# Nanobody mutations against a DUF6881 domain-containing protein from Melghirimyces algeriensis

Target sequence: MRYILCHWIQEDLDEPVKIYSEVDEEGHELRKVEVYRDGTADYATQEVAVGQAGLALILFPSIEEINMDSETVAEEISPAEFKNIWKKYVG

Starting nanobody (VHH), numbered sequentially rather than by an antibody scheme: QVQLVESGGGLVQAGGSLRLSCAVSGRTVSLLAMGWFRQAPGKEREFVAGISARRGSTYVADSAKGRFTISRDNAKNSVYLQMDSLKPEDTALYYCAAGGFFDTPFLKLEGAYEYWGQGTQVTVSS

Co-folded model of the target and the binder:
Amino acid sequence: MRYILCHWIQEDLDEPVKIYSEVDEEGHELRKVEVYRDGTADYATQEVAVGQAGLALILFPSIEEINMDSETVAEEISPAEFKNIWKKYVG
Amino acid sequence: QVQLVESGGGLVQAGGSLRLSCAVSGRTVSLLAMGWFRQAPGKEREFVAGISARRGSTYVADSAKGRFTISRDNAKNSVYLQMDSLKPEDTALYYCAAGGFFDTPFLKLEGAYEYWGQGTQVTVSS
Repeated sequence: MRYILCHWIQEDLDEPVKIYSEVDEEGHELRKVEVYRDGTADYATQEVAVGQAGLALILFPSIEEINMDSETVAEEISPAEFKNIWKKYVG
Repeated sequence: QVQLVESGGGLVQAGGSLRLSCAVSGRTVSLLAMGWFRQAPGKEREFVAGISARRGSTYVADSAKGRFTISRDNAKNSVYLQMDSLKPEDTALYYCAAGGFFDTPFLKLEGAYEYWGQGTQVTVSS
């Protein structure tokens, strides 16, 4: 299991600025939290999608692919960090 | 099987406009992430514009921002690229691409798209 934080660096769109993803070893996104500029969040699981969130229906891109562009900066995060974010926004 | 057919390419003078169309078959267009990419001779293929599945959020590359607009027509199951203020450096083979849902910032990632059209040529004369 991998946990990925993607920062989306842009000021023009009312879209999430941080995307926290739980991704299995095969690349399937299993859980997601999308955080907006105003601090509100949407989330999704395999069973539930809240707000504008939805799980990727493709294999999750590699951190190297995401980081090829200056507007997106991705890093792997700890399971504990993802768990804290999930608890904060989802419960 | 998803199939993509581009049309609308051609020769245009600098400062002119052109509208590209991508007809989608085999799946409802609103369920697909859709993108336009282009490849000039001797260069790598680059992202131009994309539109997310479902909500339809758009994302336009810096080189095209303010000049190109992507749109989706669910009734015609098609995606369009309106190209205004064209420059000679916009000359390229333009490809329509489609994939399953993924986040809007990933629309620029060539590797996220599963289906590709054969391309339509745009040539901008000086």

All structures and binding effects described here are computational predictions, not measurements.

## Candidate 1: Phe106 to Leu

Phe106 to Leu is worth a look, because it is predicted to impair binding. In the starting design, this CDR3 phenylalanine rests against a hydrophobic patch formed by target Cys6, Phe60, Pro61 and Ile66. The variant cannot be placed reliably, so its contacts are unknown, but leucine may be too small to cover the patch. The starting design remains the running best.

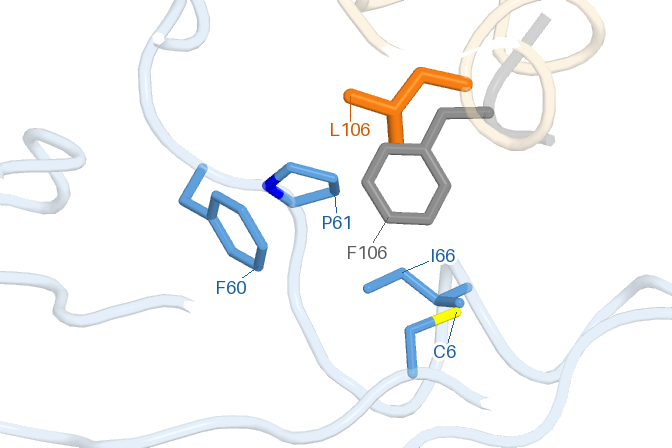
Phe106 to Leu beside target Cys6, Phe60, Pro61 and Ile66, with the old side chain gray, the new one orange and target residues blue. Only one of the repeated predictions is pictured each time, with dashes for its possible hydrogen bonds; the text goes by what most predictions agree on, which may be fewer bonds.

## Candidate 2: Phe102 to Ile and Phe106 to Leu

Phe102 to Ile with Phe106 to Leu likely disfavors complex formation. The CDR3 ring at 102 originally touches target Ile58, and the variant again yields no dependable pose. Since Leu106 is unfavorable by itself, this result says little about Ile102. The pair is dropped.

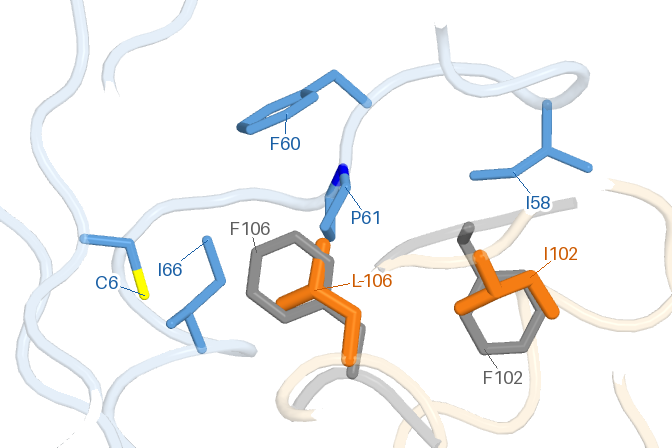
Phe102 to Ile and Phe106 to Leu, with target Cys6, Ile58, Phe60, Pro61 and Ile66.

## Candidate 3: Tyr59 to Phe

For Tyr59 to Phe, the predicted call is reduced binding. This CDR2 tyrosine lies against target Trp8 and Glu71 and hydrogen-bonds to the latter. Phenylalanine keeps the ring but lacks the hydroxyl, which suggests that the hydrogen bond matters, although the variant's placement is too uncertain to confirm this. Tyr59 stays.

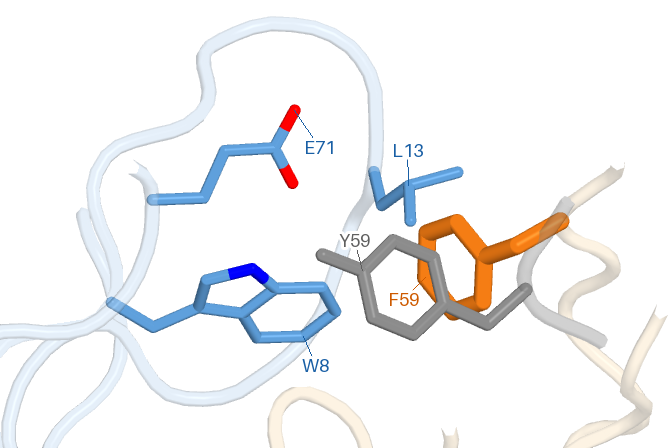
Tyr59 to Phe, with target Trp8, Leu13 and Glu71.

## Candidate 4: Pro105 to Ser

The modelled interaction between the target and the Pro105 to Ser variant suffers. In CDR3, proline meets the strand residues Trp8 and Ile19 of the target. No reliable pose emerges with serine, whose small polar side chain is plausibly a poor partner for this nonpolar surface. The mutation is discarded.

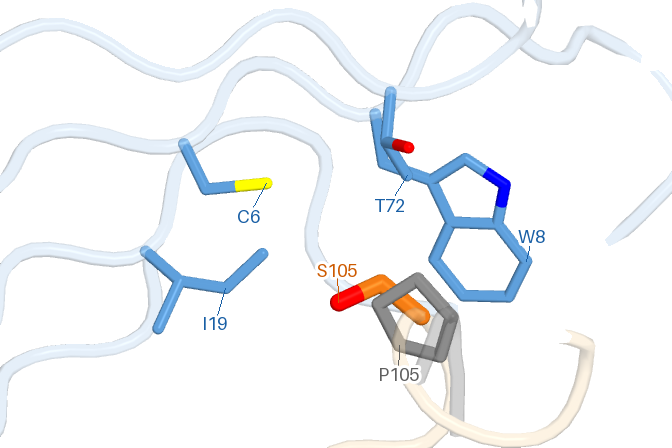
Pro105 to Ser, with target Cys6, Trp8, Ile19 and Thr72.

## Candidate 5: Pro105 to Met

Pro105 to Met is a probable improvement in binding. Methionine keeps the contacts with target Trp8 and Ile19 and also reaches Cys6 and Thr72. Taken with the serine result, this suggests that the site rewards nonpolar bulk and does not require proline's rigidity.

Nearby, binder Gly100 forms backbone hydrogen bonds with target Leu57 and Ile58, while binder Phe101 gives up its own bond to Leu57. The ring of binder Tyr59 exchanges contact with target Glu71 for Leu13. This candidate becomes the running best.

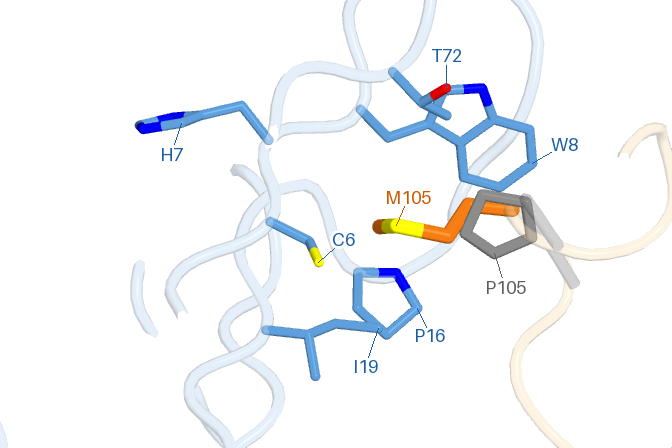
Pro105 to Met, with target Cys6, Trp8, Ile19 and Thr72.

## Candidate 6: Phe101 to Asn

Phe101 to Asn merits attention because it is expected to weaken binding. In the running best, this CDR3 ring leans on target Ile58. Asparagine instead touches target Leu57 and hydrogen-bonds to the backbone of Leu55 and Leu57, while binder Gly100 loses its backbone bonds. The new polar contacts apparently do not repay the loss of those bonds and the ring. Phe101 is retained.

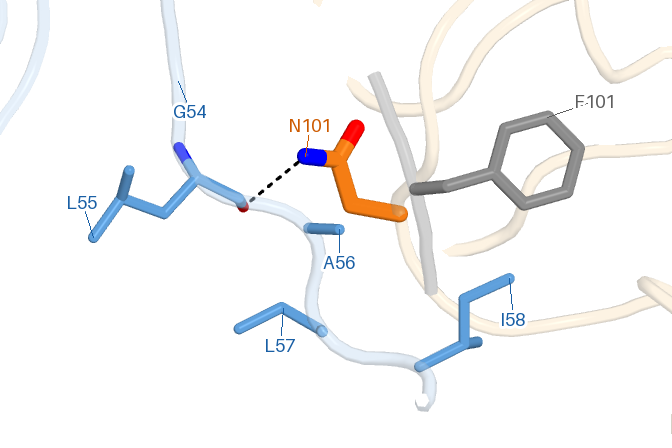
Phe101 to Asn, with target Leu55, Leu57 and Ile58.

## Candidate 7: Arg54 to Gln and Lys108 to His

Together, Arg54 to Gln and Lys108 to His likely hinder complex formation. In CDR2, Arg54 hydrogen-bonds to the backbone of target Ala53, whereas glutamine finds no lasting partner. In CDR3, Lys108 forms salt bridges with target Asp69 and Glu71; histidine touches and hydrogen-bonds to Asp69 but makes neither bridge. Removing positive charge from an acidic surface may be the cost, though the two effects cannot be separated. Neither mutation is kept.

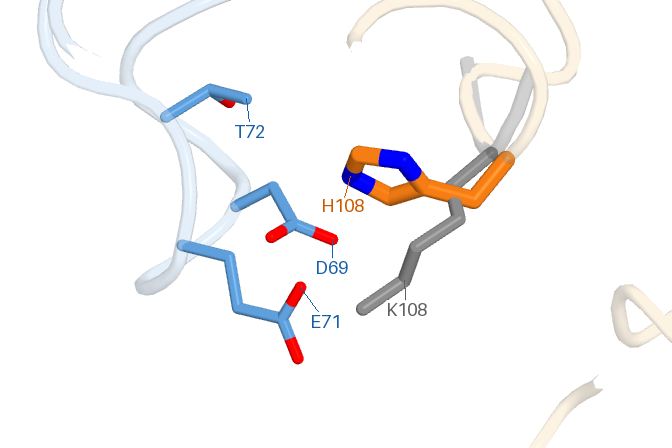
Lys108 to His, with target Asp69, Glu71 and Thr72.

## Candidate 8: Phe101 to Leu and Leu109 to Trp

The prediction for Phe101 to Leu with Leu109 to Trp is reduced binding. Leu101 preserves the contact with target Ile58 and adds Pro61. At CDR3 position 109, tryptophan still meets target Pro61 but trades Ile66 for Glu65 on the same helix. Binder Phe106 loses touch with Pro61, and binder Gly100 loses its bond to Ile58. The larger ring may crowd its neighbors, but either mutation could be responsible. The running best is unchanged.

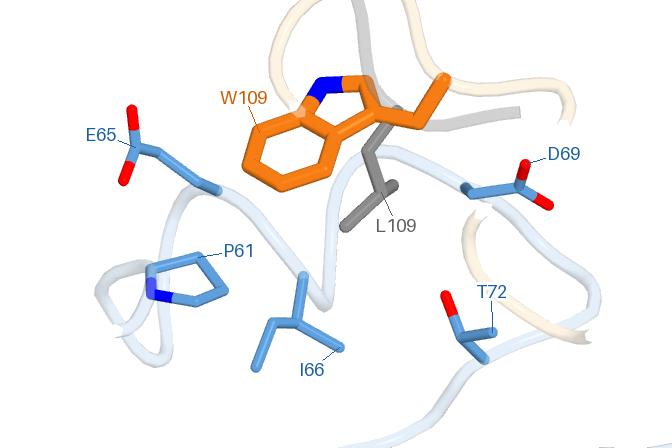
Leu109 to Trp, with target Pro61, Glu65 and Ile66.

## Candidate 9: Phe106 to Thr

The predicted interaction between the target and the Phe106 to Thr variant suffers severely. The ring in the running best covers target Phe60, Pro61 and Ile66, and without it the complex has no trustworthy arrangement. Threonine is smaller and more polar than the leucine tried earlier, consistent with a need for a broad hydrophobic side chain. Phe106 stays.

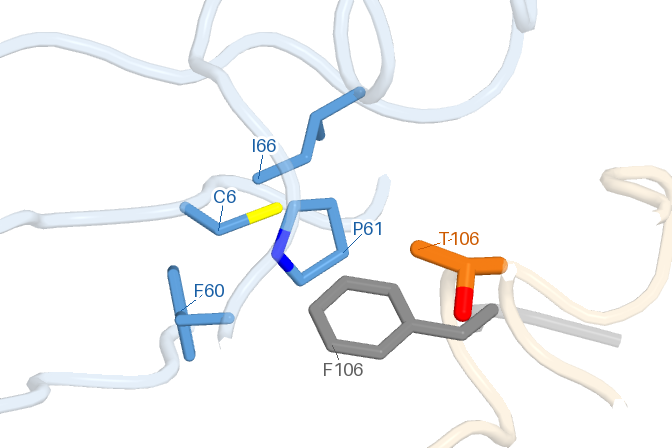
Phe106 to Thr, with target Cys6, Phe60, Pro61 and Ile66.

## Candidate 10: Gly111 to Tyr

Gly111 to Tyr is probably a wash for binding. This CDR3 glycine only grazes target Glu65, whereas tyrosine lies against target Ile58 and hydrogen-bonds to the backbone of Leu59. The pose shifts, however: the salt bridge from binder framework Lys65 moves from target Asp12 to Glu71, and binder Gly100 loses its bond to target Leu57. Gains and losses seem to cancel, and the mutation is not carried forward.

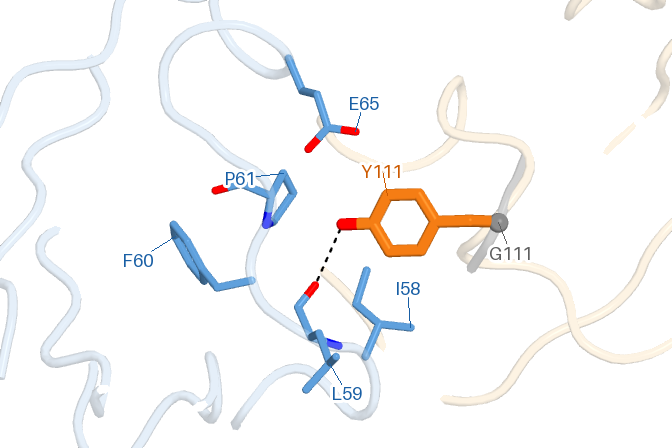
Gly111 to Tyr, with the old binder superposed on the new pose beside target Ile58, Leu59 and Glu65.

## Candidate 11: Leu31 to Asp and Ser57 to Thr

Leu31 to Asp with Ser57 to Thr is worth a look, because the pair is predicted to improve binding. Position 31 in CDR1 has no persistent target contact before or after. In CDR2, threonine keeps serine's hydrogen bond to target Glu15 and adds packing against it, presumably through the extra methyl group. Binder Gly111 also gains a backbone hydrogen bond to target Glu65. Thr57 offers the more visible explanation, but neither mutation is tested alone. Both enter the running best.

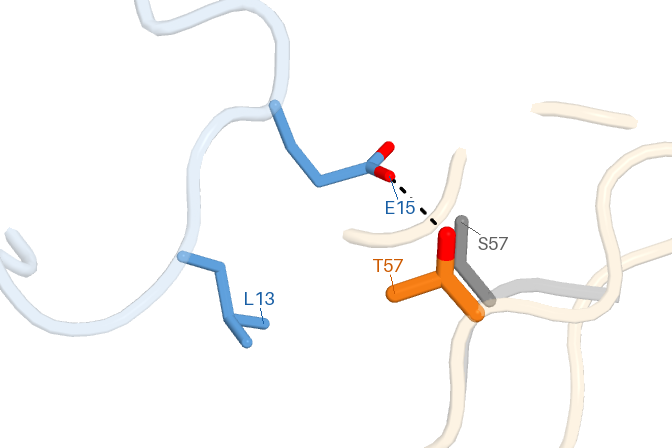
Ser57 to Thr, with target Leu13 and Glu15.

## Candidate 12: Phe102 to Ile

Phe102 to Ile likely favors complex formation. Phenylalanine at this stage touches target Gly54, while isoleucine settles against Ala56 and Ile58. Binder Phe101 moves from Ile58 onto Gly54, Leu55 and Leu57 and regains its backbone bond to Leu57, as binder Gly100 releases its bonds. The compact branched side chain seems to let both positions fit this target loop better. The result also points to Leu106 as the liability in candidate 2. Ile102 joins the running best.

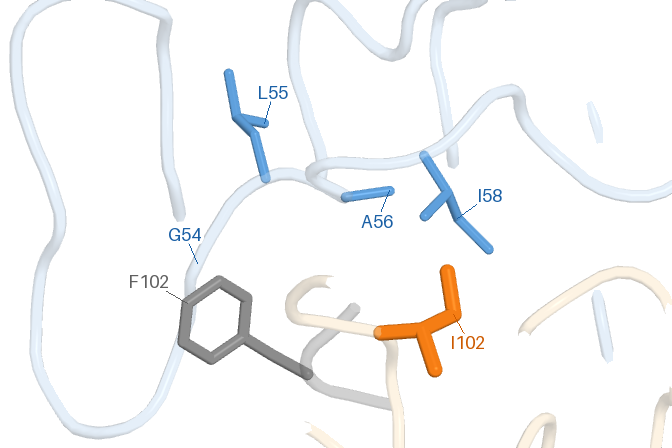
Phe102 to Ile, with target Gly54, Leu55, Ala56 and Ile58.

## Candidate 13: Leu109 to Ile

For Leu109 to Ile, the predicted call is essentially unchanged binding. Leucine contacts target Pro61 and Glu65, and isoleucine keeps both while adding Ile66. The added contact brings no evident benefit, suggesting that either aliphatic shape suits this spot beside the target helix. Leu109 is retained.

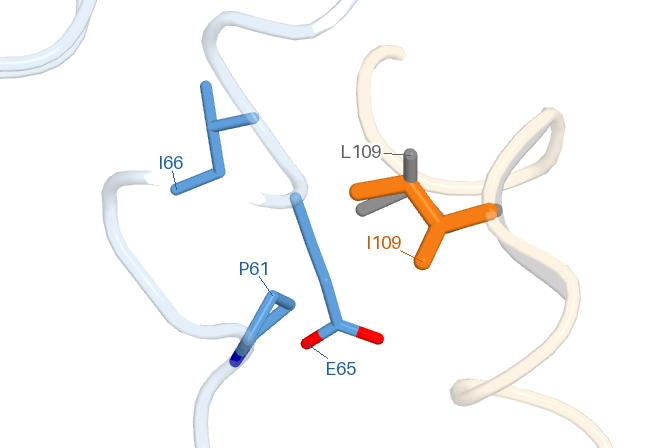
Leu109 to Ile, with target Pro61, Glu65 and Ile66.

## Candidate 14: Thr57 to Gly and Phe101 to Leu

The computed interaction between the target and the variant with Thr57 to Gly and Phe101 to Leu suffers greatly. Glycine gives up threonine's hydrogen bond and packing, and scarcely reaches target Glu15. Leu101 abandons target Gly54, Leu55 and Leu57 for Pro61, and binder Ile102 loses Ala56 and Ile58. A new salt bridge between binder Arg55 and target Glu34 evidently does not compensate. Both CDR2 and CDR3 lose support, so blame cannot be apportioned. The pair is dropped.

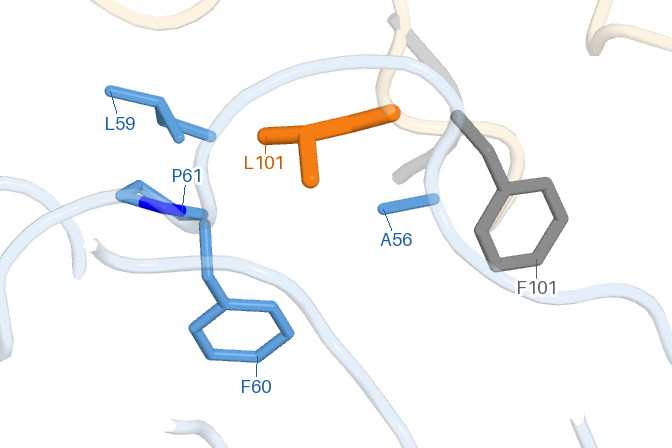
Phe101 to Leu, with the old binder superposed on the new pose beside target Ala56, Leu59, Phe60 and Pro61.

## Candidate 15: Phe101 to Asn and Ala112 to Ile

Phe101 to Asn with Ala112 to Ile is a probable impairment of binding. Asparagine retains the contact and backbone bond with target Leu57 and hydrogen-bonds to the backbone of Leu55, but lacks the ring's packing against Gly54 and Leu55. In CDR3, Ile112 makes fuller contact with target Ile58, which alanine only brushes. Meanwhile, binder Ile102 loses target Ala56 and binder Leu109 loses target Glu65. Any benefit from Ile112 appears outweighed, and neither mutation is kept.

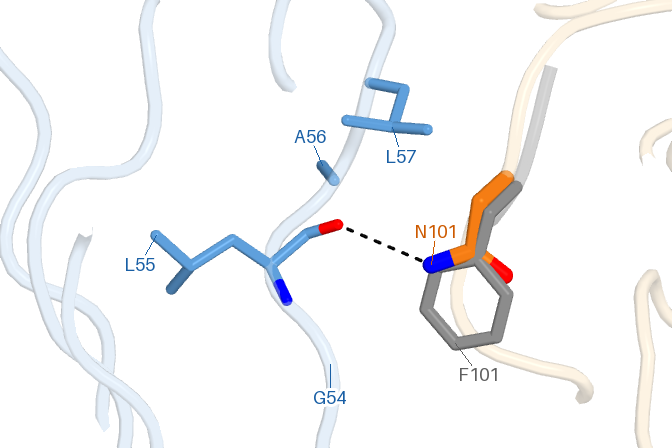
Phe101 to Asn, with target Gly54, Leu55, Ala56 and Leu57.

## Candidate 16: Ile102 to Val and Phe106 to Val

Ile102 to Val with Phe106 to Val merits attention because it is expected to impair binding sharply. Both mutations shrink hydrophobic side chains, one facing target Ala56 and Ile58, the other the patch around target Phe60. No credible pose results. Earlier substitutions make position 106 the likelier cause, although Val102 may contribute. The running best stands.

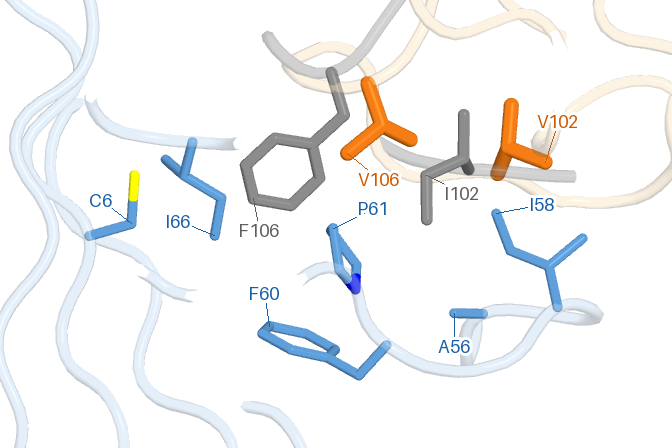
Ile102 to Val and Phe106 to Val, with target Cys6, Ala56, Ile58, Phe60, Pro61 and Ile66.

## Candidate 17: Phe101 to Asn

Phe101 to Asn, alone on the current running best, likely disfavors complex formation. Asparagine again bonds to the backbone of target Leu55 and Leu57 while giving up packing against Gly54 and Leu55. Binder Met105 picks up target Cys6, but binder Ile102 loses Ala56. This mutation could therefore account for candidate 15, and the target loop seems to prefer a ring to an added hydrogen bond. Phe101 stays.

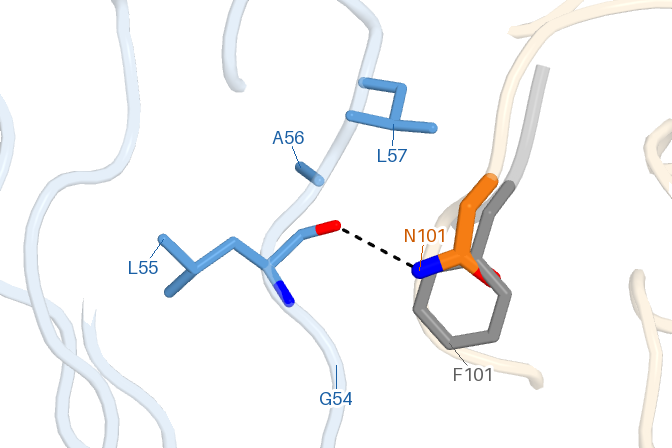
Phe101 to Asn, with target Gly54, Leu55, Ala56 and Leu57.

## Candidate 18: Phe101 to Met and Phe106 to Ser

The prediction for Phe101 to Met with Phe106 to Ser is greatly reduced binding. The pair removes the rings facing target Gly54, Leu55 and Leu57 and the patch around target Phe60, and the model finds no convincing placement. Ser106 fits the unfavorable pattern of smaller residues there, so Met101 cannot be judged separately. Both are discarded.

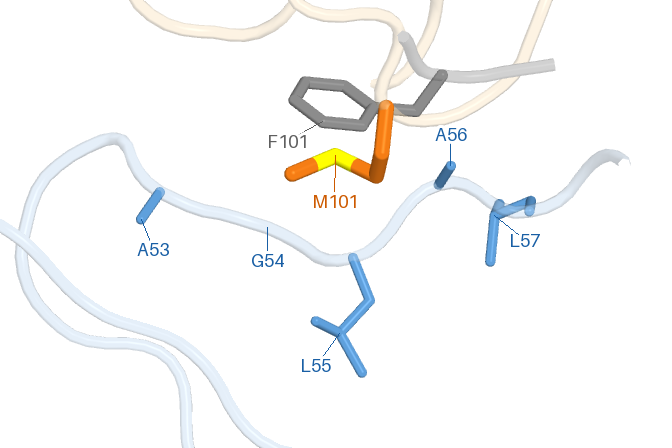
Phe101 to Met, with target Gly54, Leu55, Ala56 and Leu57.

## The overall best design

Candidate 12 is the overall best, carrying Leu31 to Asp, Ser57 to Thr, Phe102 to Ile and Pro105 to Met. Its predicted binding is far better than that of the starting design, and its modelled interface has moderate confidence.

Final sequence: QVQLVESGGGLVQAGGSLRLSCAVSGRTVSDLAMGWFRQAPGKEREFVAGISARRGTTYVADSAKGRFTISRDNAKNSVYLQMDSLKPEDTALYYCAAGGFIDTMFLKLEGAYEYWGQGTQVTVSS

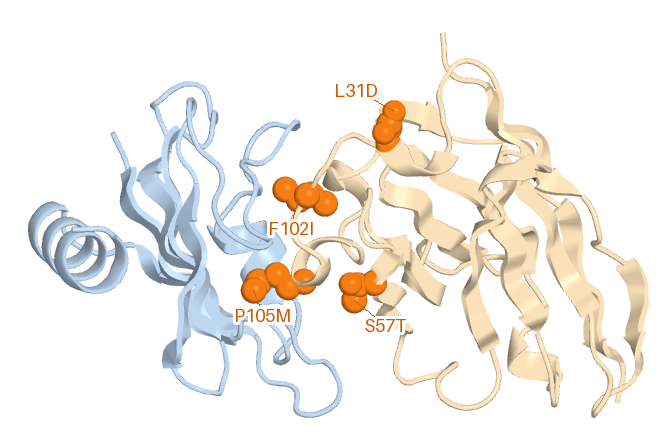
The final complex, with the target pale blue, the binder pale orange and side chains differing from the start shown as orange spheres.

## What the target wants from a binder

The predictions favor a hydrophobic CDR3 with side chains sized to each site. Binder position 106 prefers phenylalanine against target Cys6, Phe60, Pro61 and Ile66, and position 105 prefers methionine's nonpolar reach across target Trp8, Ile19 and Thr72. The target loop from Gly54 to Ile58 suits an aromatic ring at 101 beside isoleucine at 102. Position 109 accepts leucine or isoleucine near target Pro61.

Around this core, the favored designs offer hydrogen-bond donors and positive charges to acidic residues. Binder Tyr59 pairs with target Glu71, binder Thr57 and Arg55 with target Glu15, binder Lys65 with target Asp12, and binder Lys108 with target Asp69. Of these positions, only 59 is tested in isolation.

The predictions argue against shrinking Phe106, placing small polar residues at 101 or 105, and removing the hydroxyl of Tyr59. Extra contacts alone, as with Tyr111 or Ile109, need not improve predicted binding.